# Mutating a minibinder against a DUF4280 protein

The target is a DUF4280 domain-containing protein from Negativicutes.

Target sequence: MSKEYMTAMAMIKCSGATAPVPIPIQCPISHGVISCKTHLPLLNANDHIPLTNIMAFGTCKLIPPTPAGPAPCVPAIIMAWKSCDMHYFVGGAPALTKDSFLTCTFGGTIKFQ

Starting binder: GNVRGYEIYPIRLKKPPVPAFLIEKDGKLRAFAPLAKDENGNYVIMYFEFDKNGRPVRAIQVPLSKERAERVLDEKTRREAFAEIFEDILKMLQ

Here is the predicted structure of the unmutated complex.
Amino acid sequence: MSKEYMTAMAMIKCSGATAPVPIPIQCPISHGVISCKTHLPLLNANDHIPLTNIMAFGTCKLIPPTPAGPAPCVPAIIMAWKSCDMHYFVGGAPALTKDSFLTCTFGGTIKFQ
Amino acid sequence: GNVRGYEIYPIRLKKPPVPAFLIEKDGKLRAFAPLAKDENGNYVIMYFEFDKNGRPVRAIQVPLSKERAERVLDEKTRREAFAEIFEDILKMLQ
Repeated sequence: MSKEYMTAMAMIKCSGATAPVPIPIQCPISHGVISCKTHLPLLNANDHIPLTNIMAFGTCKLIPPTPAGPAPCVPAIIMAWKSCDMHYFVGGAPALTKDSFLTCTFGGTIKFQ
Repeated sequence: GNVRGYEIYPIRLKKPPVPAFLIEKDGKLRAFAPLAKDENGNYVIMYFEFDKNGRPVRAIQVPLSKERAERVLDEKTRREAFAEIFEDILKMLQ
């Protein structure tokens, strides 16, 4: 076995975050497939929606600081997850694996820890 | 542009060289992310609002016509184009 399918609450990290603290990915409405290991919903390629799936990573080093301090994370994610398993669909879209990633428009890369 | 009473902090990104903005008025922070294309090739900008602690509380993906997107990319017309986009968003939210 070389494929591990990612679920809600799996930890994600952003290359642009000022602090290297991962956050849990959210899936508030299940696609109907539950991990037998974690009992949490499996994710798919569409689970990239700011403030639904992807919360903020605190502050961002890829955005110049404001006079008040470091800029906040702006999770501007337009494109779906890349490097998904195209042979296993969850809720009509490919499942996420450990190798799946997102890019935000400020140039950060979001990966599972 | 009719952006009144706003402090605008342009963000210069090395790659892509498309402008983005942090905008502050009355202690409320907002952001326009860089102009991008969606999976269908349509131009979009994401707009965000933040709470007092710097957490994003609203995210809107705003489609742009090709004409408006080209004005955003052109330094001579960019200021007016962003003012128009910002006003359209404010109308949508009211």

Every structure and binding outcome here is a computational prediction, not a measurement.

## 1. G54V, R58F, Q61Y

The binder's Gly54, Arg58 and Gln61 only graze target Pro72, Leu51 and Ile78, respectively. Are these mutations likely to hurt the interaction? No, predicted binding stays about the same, and the starting binder remains the parent sequence.

Val54 settles against target Pro72, Phe58 stays peripheral, and Tyr61 meets target Pro50 and Ile77, hydrogen bonding to the latter's backbone. Losses elsewhere, including target Pro67 and Ile63, may cancel the gains.

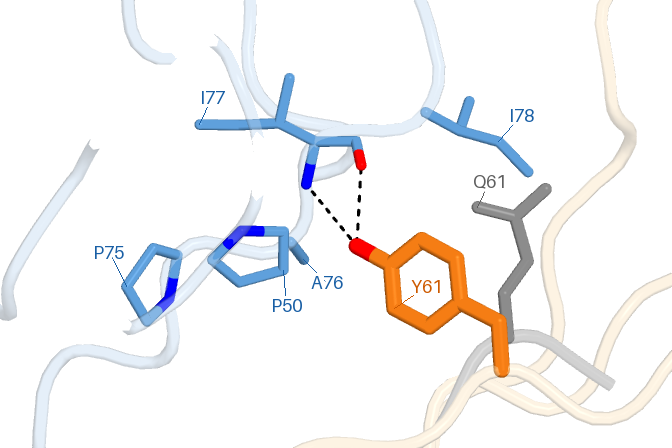
Q61Y near target Pro50, Ile77 and Ile78, with the old side chain gray, the new one orange and target residues blue. Only one of the repeated predictions is pictured each time, with dashes for its possible hydrogen bonds; the description keeps to bonds found in a majority of the models.

## 2. F48W, P56A, A59P

Binder Phe48 lies against target Pro50, Val74, Pro75 and Ala76. Binder Pro56 touches target Leu51, Ala56 and Pro75, while binder Ala59 also meets Leu51. Would this variant bind any differently? Yes, far more weakly, by prediction.

No reliable binding arrangement emerges. Tryptophan may be too bulky, or proline may disrupt the strand at 59, but the effects cannot be separated.

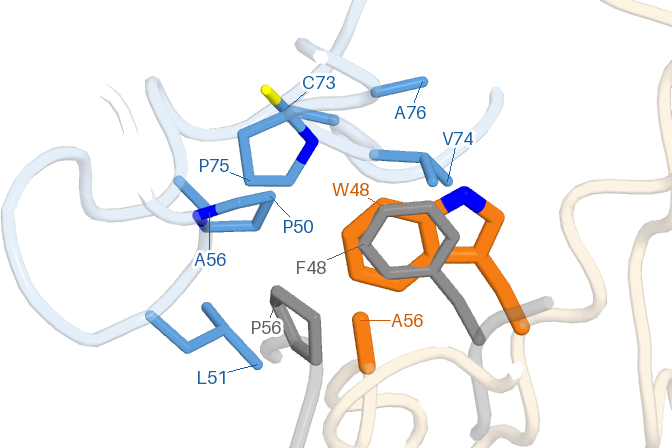
F48W and P56A near target Pro50, Leu51, Val74 and Pro75.

## 3. E39A, F48H, F50W

Binder Glu39 touches target Met79 and hydrogen bonds to the backbone of Ala80. Binder Phe48 covers the patch around target Val74, and Phe50 spans target Pro72 and Val74. Tighter, looser or the same? Much looser, in the prediction.

Ala39 loses the hydrogen bond, while Trp50 keeps its partners. His48 bonds to the backbone of target Pro75 but lets go of Pro50. A smaller, more polar ring plausibly suits this greasy surface less well.

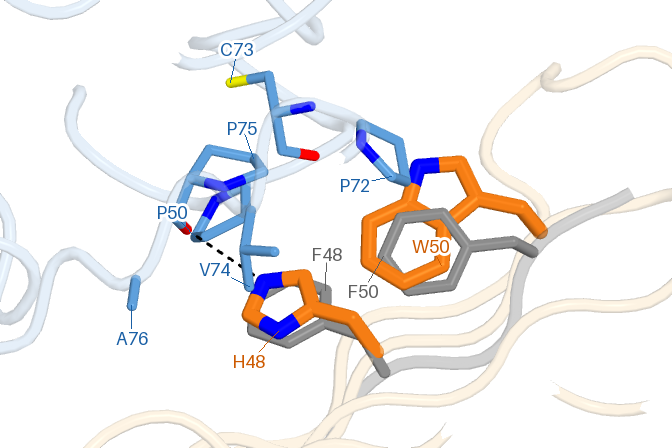
F48H and F50W beside target Pro50, Pro72, Val74 and Pro75.

## 4. M46I

Binder Met46 reaches target Pro50, Ala76 and Ile78. Does isoleucine damage binding? It does; predicted binding suffers badly.

Ile46 keeps target Ala76 and Ile78 but misses Pro50, and binder Ala31 loses target Val74. Both side chains are hydrophobic, so shape probably matters: methionine is long and flexible, whereas isoleucine branches next to the backbone.

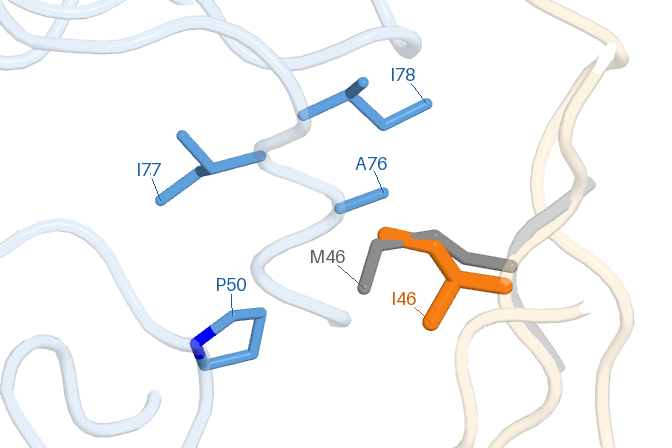
M46I beside target Pro50, Ala76, Ile77 and Ile78.

## 5. F32I

Binder Phe32 only brushes target Phe106. Is isoleucine here likely to hurt? No, it is predicted to help, and this variant becomes the parent sequence.

Ile32 has no consistent target partner in this model, and binder Tyr9 loses target Pro67. The contacts do not explain the gain.

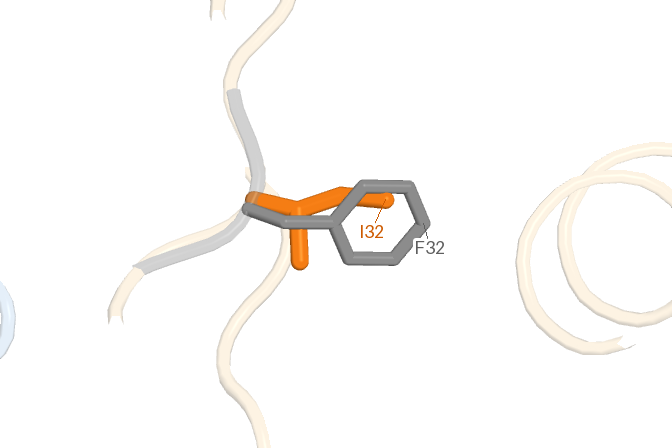
F32I, with no target residue close enough to draw.

## 6. P16R, M46I, R79K

Binder Pro16 skims target Thr105, Met46 touches target Pro50, Ala76 and Ile78, and binder Arg79 has no regular partner. Would these mutations change binding? Yes, it is expected to weaken.

Arg16 hydrogen bonds to the backbone of target Thr105 and leans on Phe106, while Lys79 stays uninvolved. Ile46 again misses target Pro50. It is the likeliest culprit, and Arg16 may soften the loss.

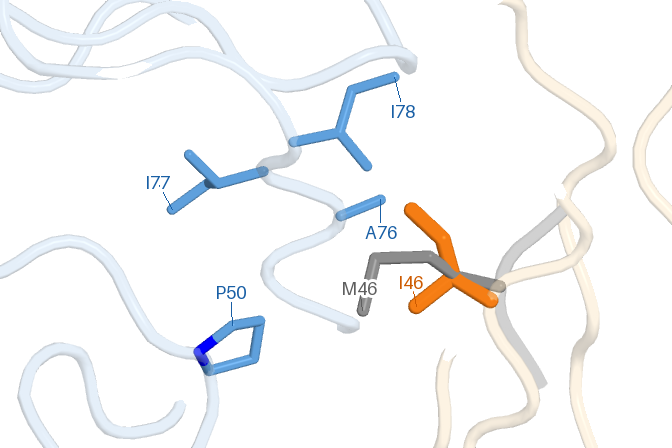
M46I near target Pro50, Ala76 and Ile78.

## 7. M46I

Binder Met46 still bridges target Pro50, Ala76 and Ile78, now with Ile32 in the parent sequence. What is the verdict on isoleucine alone? Predicted binding is far looser.

Only the contact with target Pro50 disappears. The same result in two backgrounds strengthens the inference that this site needs methionine's reach or flexibility.

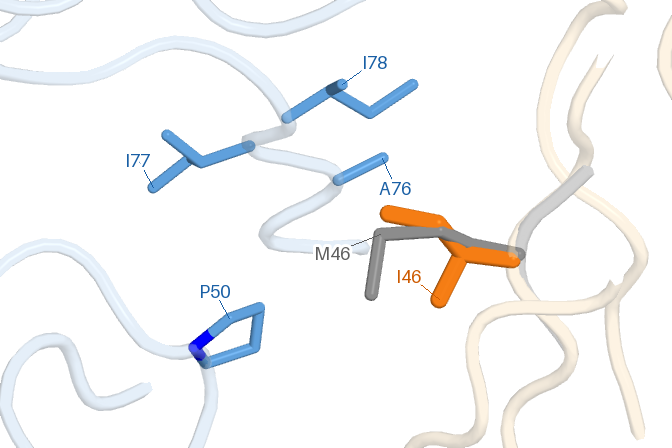
M46I with target Pro50 and Ala76 through Ile78.

## 8. P34V, A36I, M46E

Binder Pro34 rests on target Thr105 and Phe106, Ala36 grazes target Ile78 and Thr105, and Met46 occupies its hydrophobic site. Do these mutations damage binding? They do, severely, in the prediction.

Ile36 gains a firmer hold on target Ile78, but Val34 only skims Thr105 and Glu46 hardly engages its surroundings. Placing a charge among nonpolar side chains is probably costly, though this variant does not isolate it.

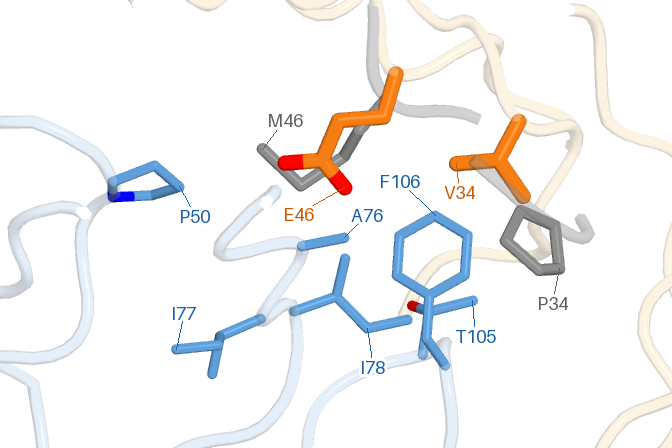
M46E and P34V near target Pro50, Ala76, Ile78, Thr105 and Phe106.

## 9. L13E, E39S, F48N

Binder Leu13 touches target Phe106, Glu39 bonds to target Ala80, and Phe48 covers target Pro50 and Val74 through Ala76. Is this set likely to hurt? Yes, the predicted harm is large.

Glu13 disengages, Ser39 loses the hydrogen bond, and Asn48 retains only target Val74. The binder shifts, its Ile11 forming a backbone hydrogen bond with target Leu62. That seems poor compensation for the lost hydrophobic cover.

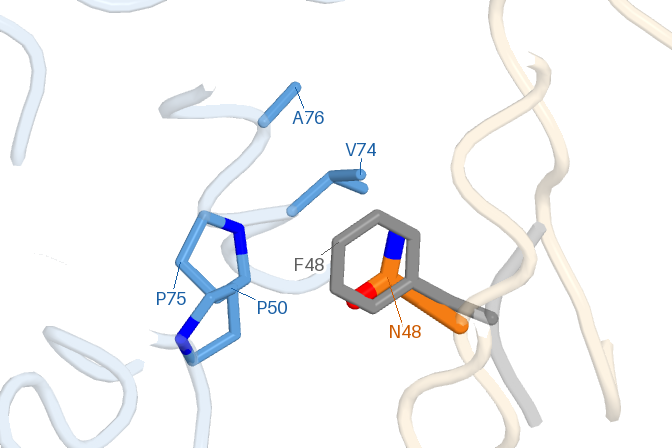
F48N beside target Pro50, Val74, Pro75 and Ala76.

## 10. K37R, R58G, Q61M

Binder Lys37 brushes target Ile78 and Met79, Arg58 brushes target Leu51, and Gln61 now rests on Ile78. Would this variant bind differently? Yes, more weakly, according to the model.

Arg37 and Gly58 remain marginal, Met61 moves to target Pro50, and binder Glu39 loses its bond to target Ala80. That loss may contribute, as may glycine loosening a strand.

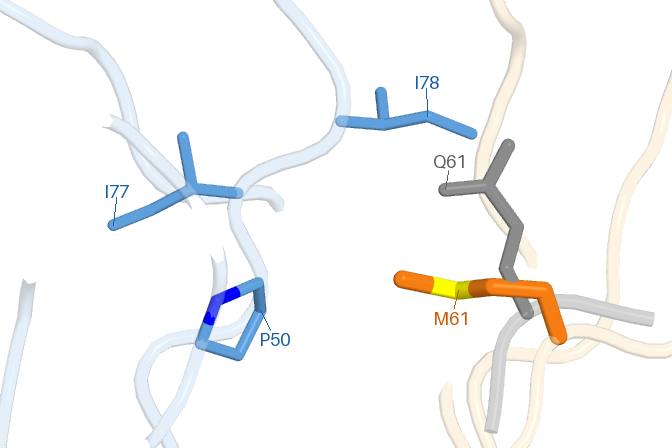
Q61M near target Pro50, Ile77 and Ile78.

## 11. A20G, L29F, A59L

Binder Ala20, Leu29 and Ala59 touch target Phe106, Pro72 and Leu51, respectively. Tighter, looser or unchanged? The prediction is looser.

Gly20 loses contact, Phe29 switches to target Thr66, and Leu59 switches to target Pro50. The larger side chains trade partners instead of adding them, suggesting that the originals fit better.

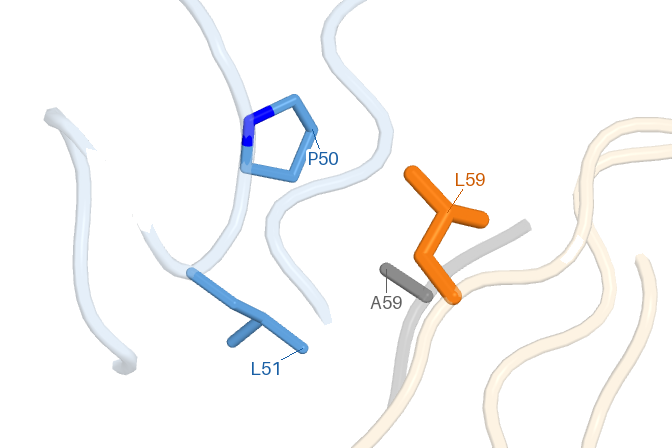
A59L beside target Pro50 and Leu51.

## 12. R58K

Binder Arg58 makes only glancing contact with target Leu51. Does lysine damage binding? It doesn't; predicted binding is about level, and the parent sequence stays.

Lys58 is equally peripheral, though binder Gln61 slips off target Ile78. Keeping a positive charge at the rim probably changes little.

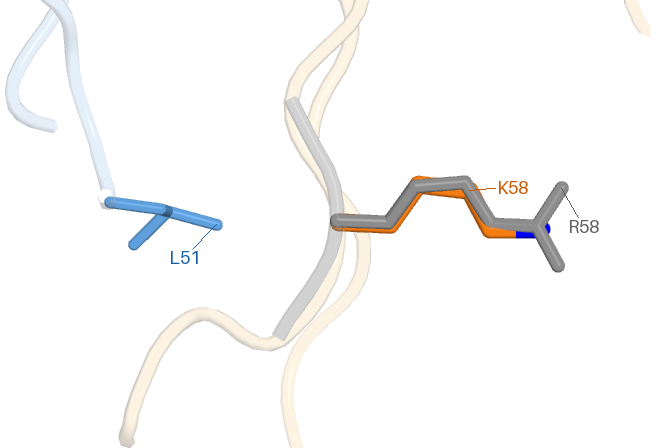
R58K near target Leu51.

## 13. K37R, F48Y, V57T

Binder Lys37 skims target Ile78 and Met79, Val57 skims target Leu51, and Phe48 sits against the patch around target Val74. Are these swaps likely to hurt? Yes, predicted binding falls sharply.

The model finds no convincing placement for the binder. Tyrosine's hydroxyl may be unwelcome against a nonpolar surface, which fits the other substitutions at 48, but the accompanying mutations could contribute.

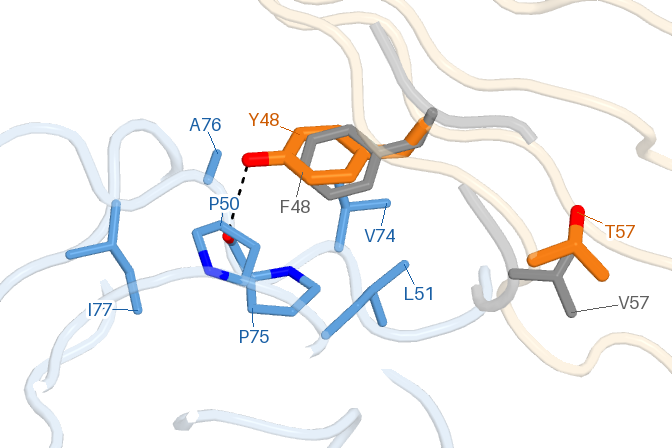
F48Y and V57T near target Pro50, Leu51, Val74 and Pro75.

## 14. P16T

Binder Pro16, in a loop, just reaches target Thr105. Would threonine bind any differently? No, essentially the same binding is predicted, and the mutation is not kept.

Thr16 makes no lasting contact, so proline's light touch probably contributes little.

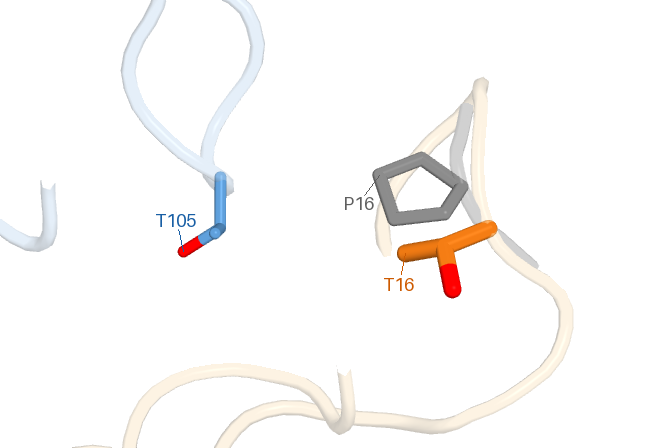
P16T near target Thr105.

## 15. R4K

Binder Arg4 has no stable contact with the target. What is the verdict on lysine? Looser, by prediction.

Lys4 has none either. Elsewhere, binder Ala20 and Ala33 leave target Phe106, while Ile32 picks up target Pro72 and Val74. These distant changes offer no clear explanation.

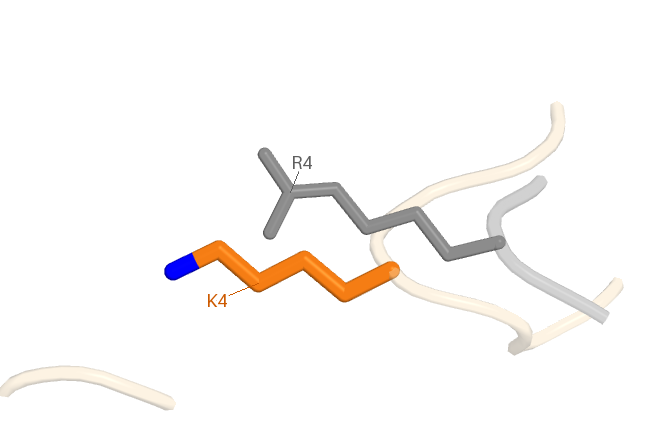
R4K, with no target residue near enough to show.

## 16. P16R, E24F, P34V

Binder Pro16 grazes target Thr105, Glu24 has no steady partner, and Pro34 lies on target Thr105 and Phe106. Does this combination damage binding? It doesn't; predicted binding improves, and it becomes the parent sequence.

Arg16 reaches target Gly107, Phe24 meets target Thr66, and Val34 keeps proline's partners. Binder Ile32 also engages target Pro72 and Val74, although several alanines lose contacts. A broader interface may explain the gain, and valine suits a strand, but no single mutation can take the credit.

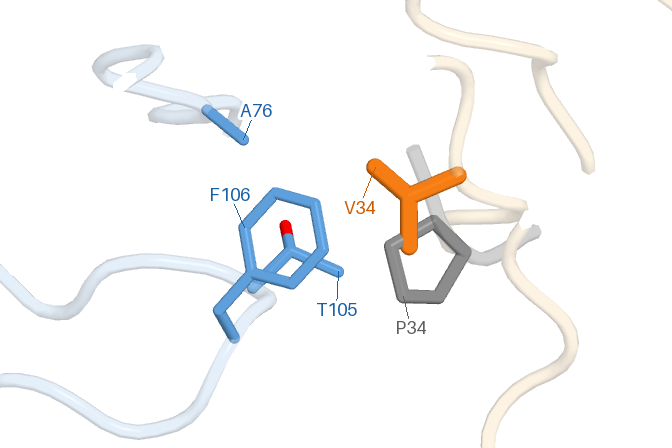
P34V beside target Ala76, Thr105 and Phe106.

## 17. I11N, R16K, P56I

Binder Ile11 touches target Pro64, Arg16 touches target Gly107, and Pro56 touches target Leu51. Are these mutations likely to hurt? Yes, considerably, in the prediction.

Asn11 only brushes target Leu62, and Lys16 disengages. Ile56 keeps target Leu51 and adds Val74. That may not repay the lost contacts, and removing proline could also relax the loop.

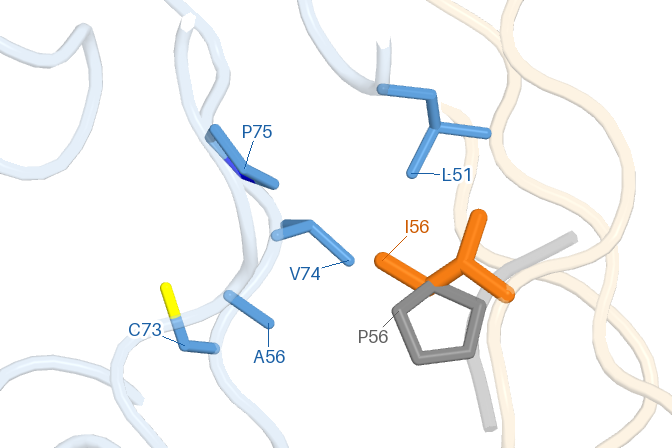
P56I near target Leu51, Val74 and Pro75.

## 18. R12W, L13N, I32T

Binder Arg12 skims target Pro64, Leu13 rests on target Phe106, and Ile32 spans target Pro72 and Val74. Would this variant bind differently? Yes, it is expected to bind far more weakly.

Trp12 and Asn13 find no steady partners, and Thr32 retains only target Val74. Making the side chains at 13 and 32 polar probably sacrifices useful hydrophobic contact.

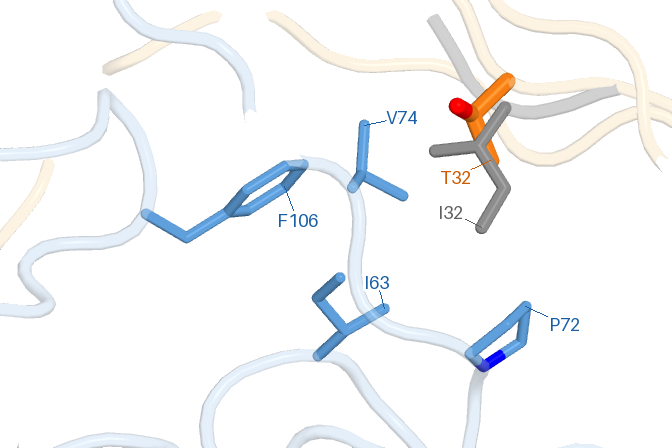
I32T near target Ile63, Pro72, Val74 and Phe106.

## What this target wants

The best design is variant 16, which carries F32I, P16R, E24F and P34V. It is predicted to bind far better than the starting binder, with a confidently modelled interface.

Final binder: GNVRGYEIYPIRLKKRPVPAFLIFKDGKLRAIAVLAKDENGNYVIMYFEFDKNGRPVRAIQVPLSKERAERVLDEKTRREAFAEIFEDILKMLQ

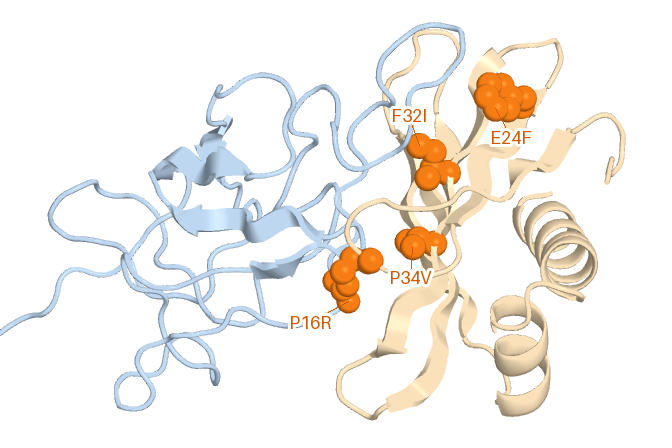
The final complex, with the target pale blue, the binder pale orange and the mutated side chains as orange spheres.

The predictions favor well-fitted hydrophobic side chains against the target loop from Pro72 to Ile78. Binder Met46 has the clearest support, since even isoleucine does poorly there. Every variant replacing Phe48 also fares badly, though always alongside other mutations. Binder Ile32 and Phe50 cover target Pro72 and Val74.

Around that core, the predictions favor nonpolar binder residues: Leu13 and Val34 on target Phe106, Ile11 on target Pro64, and compact Pro56 and Ala59 on target Leu51. Binder Glu39 supplies a hydrogen bond to the backbone of target Ala80, while Arg16 and Phe24 extend the edges.

They argue against polar or charged replacements at the hydrophobic positions, and against assuming that extra bulk or a conservative swap is harmless.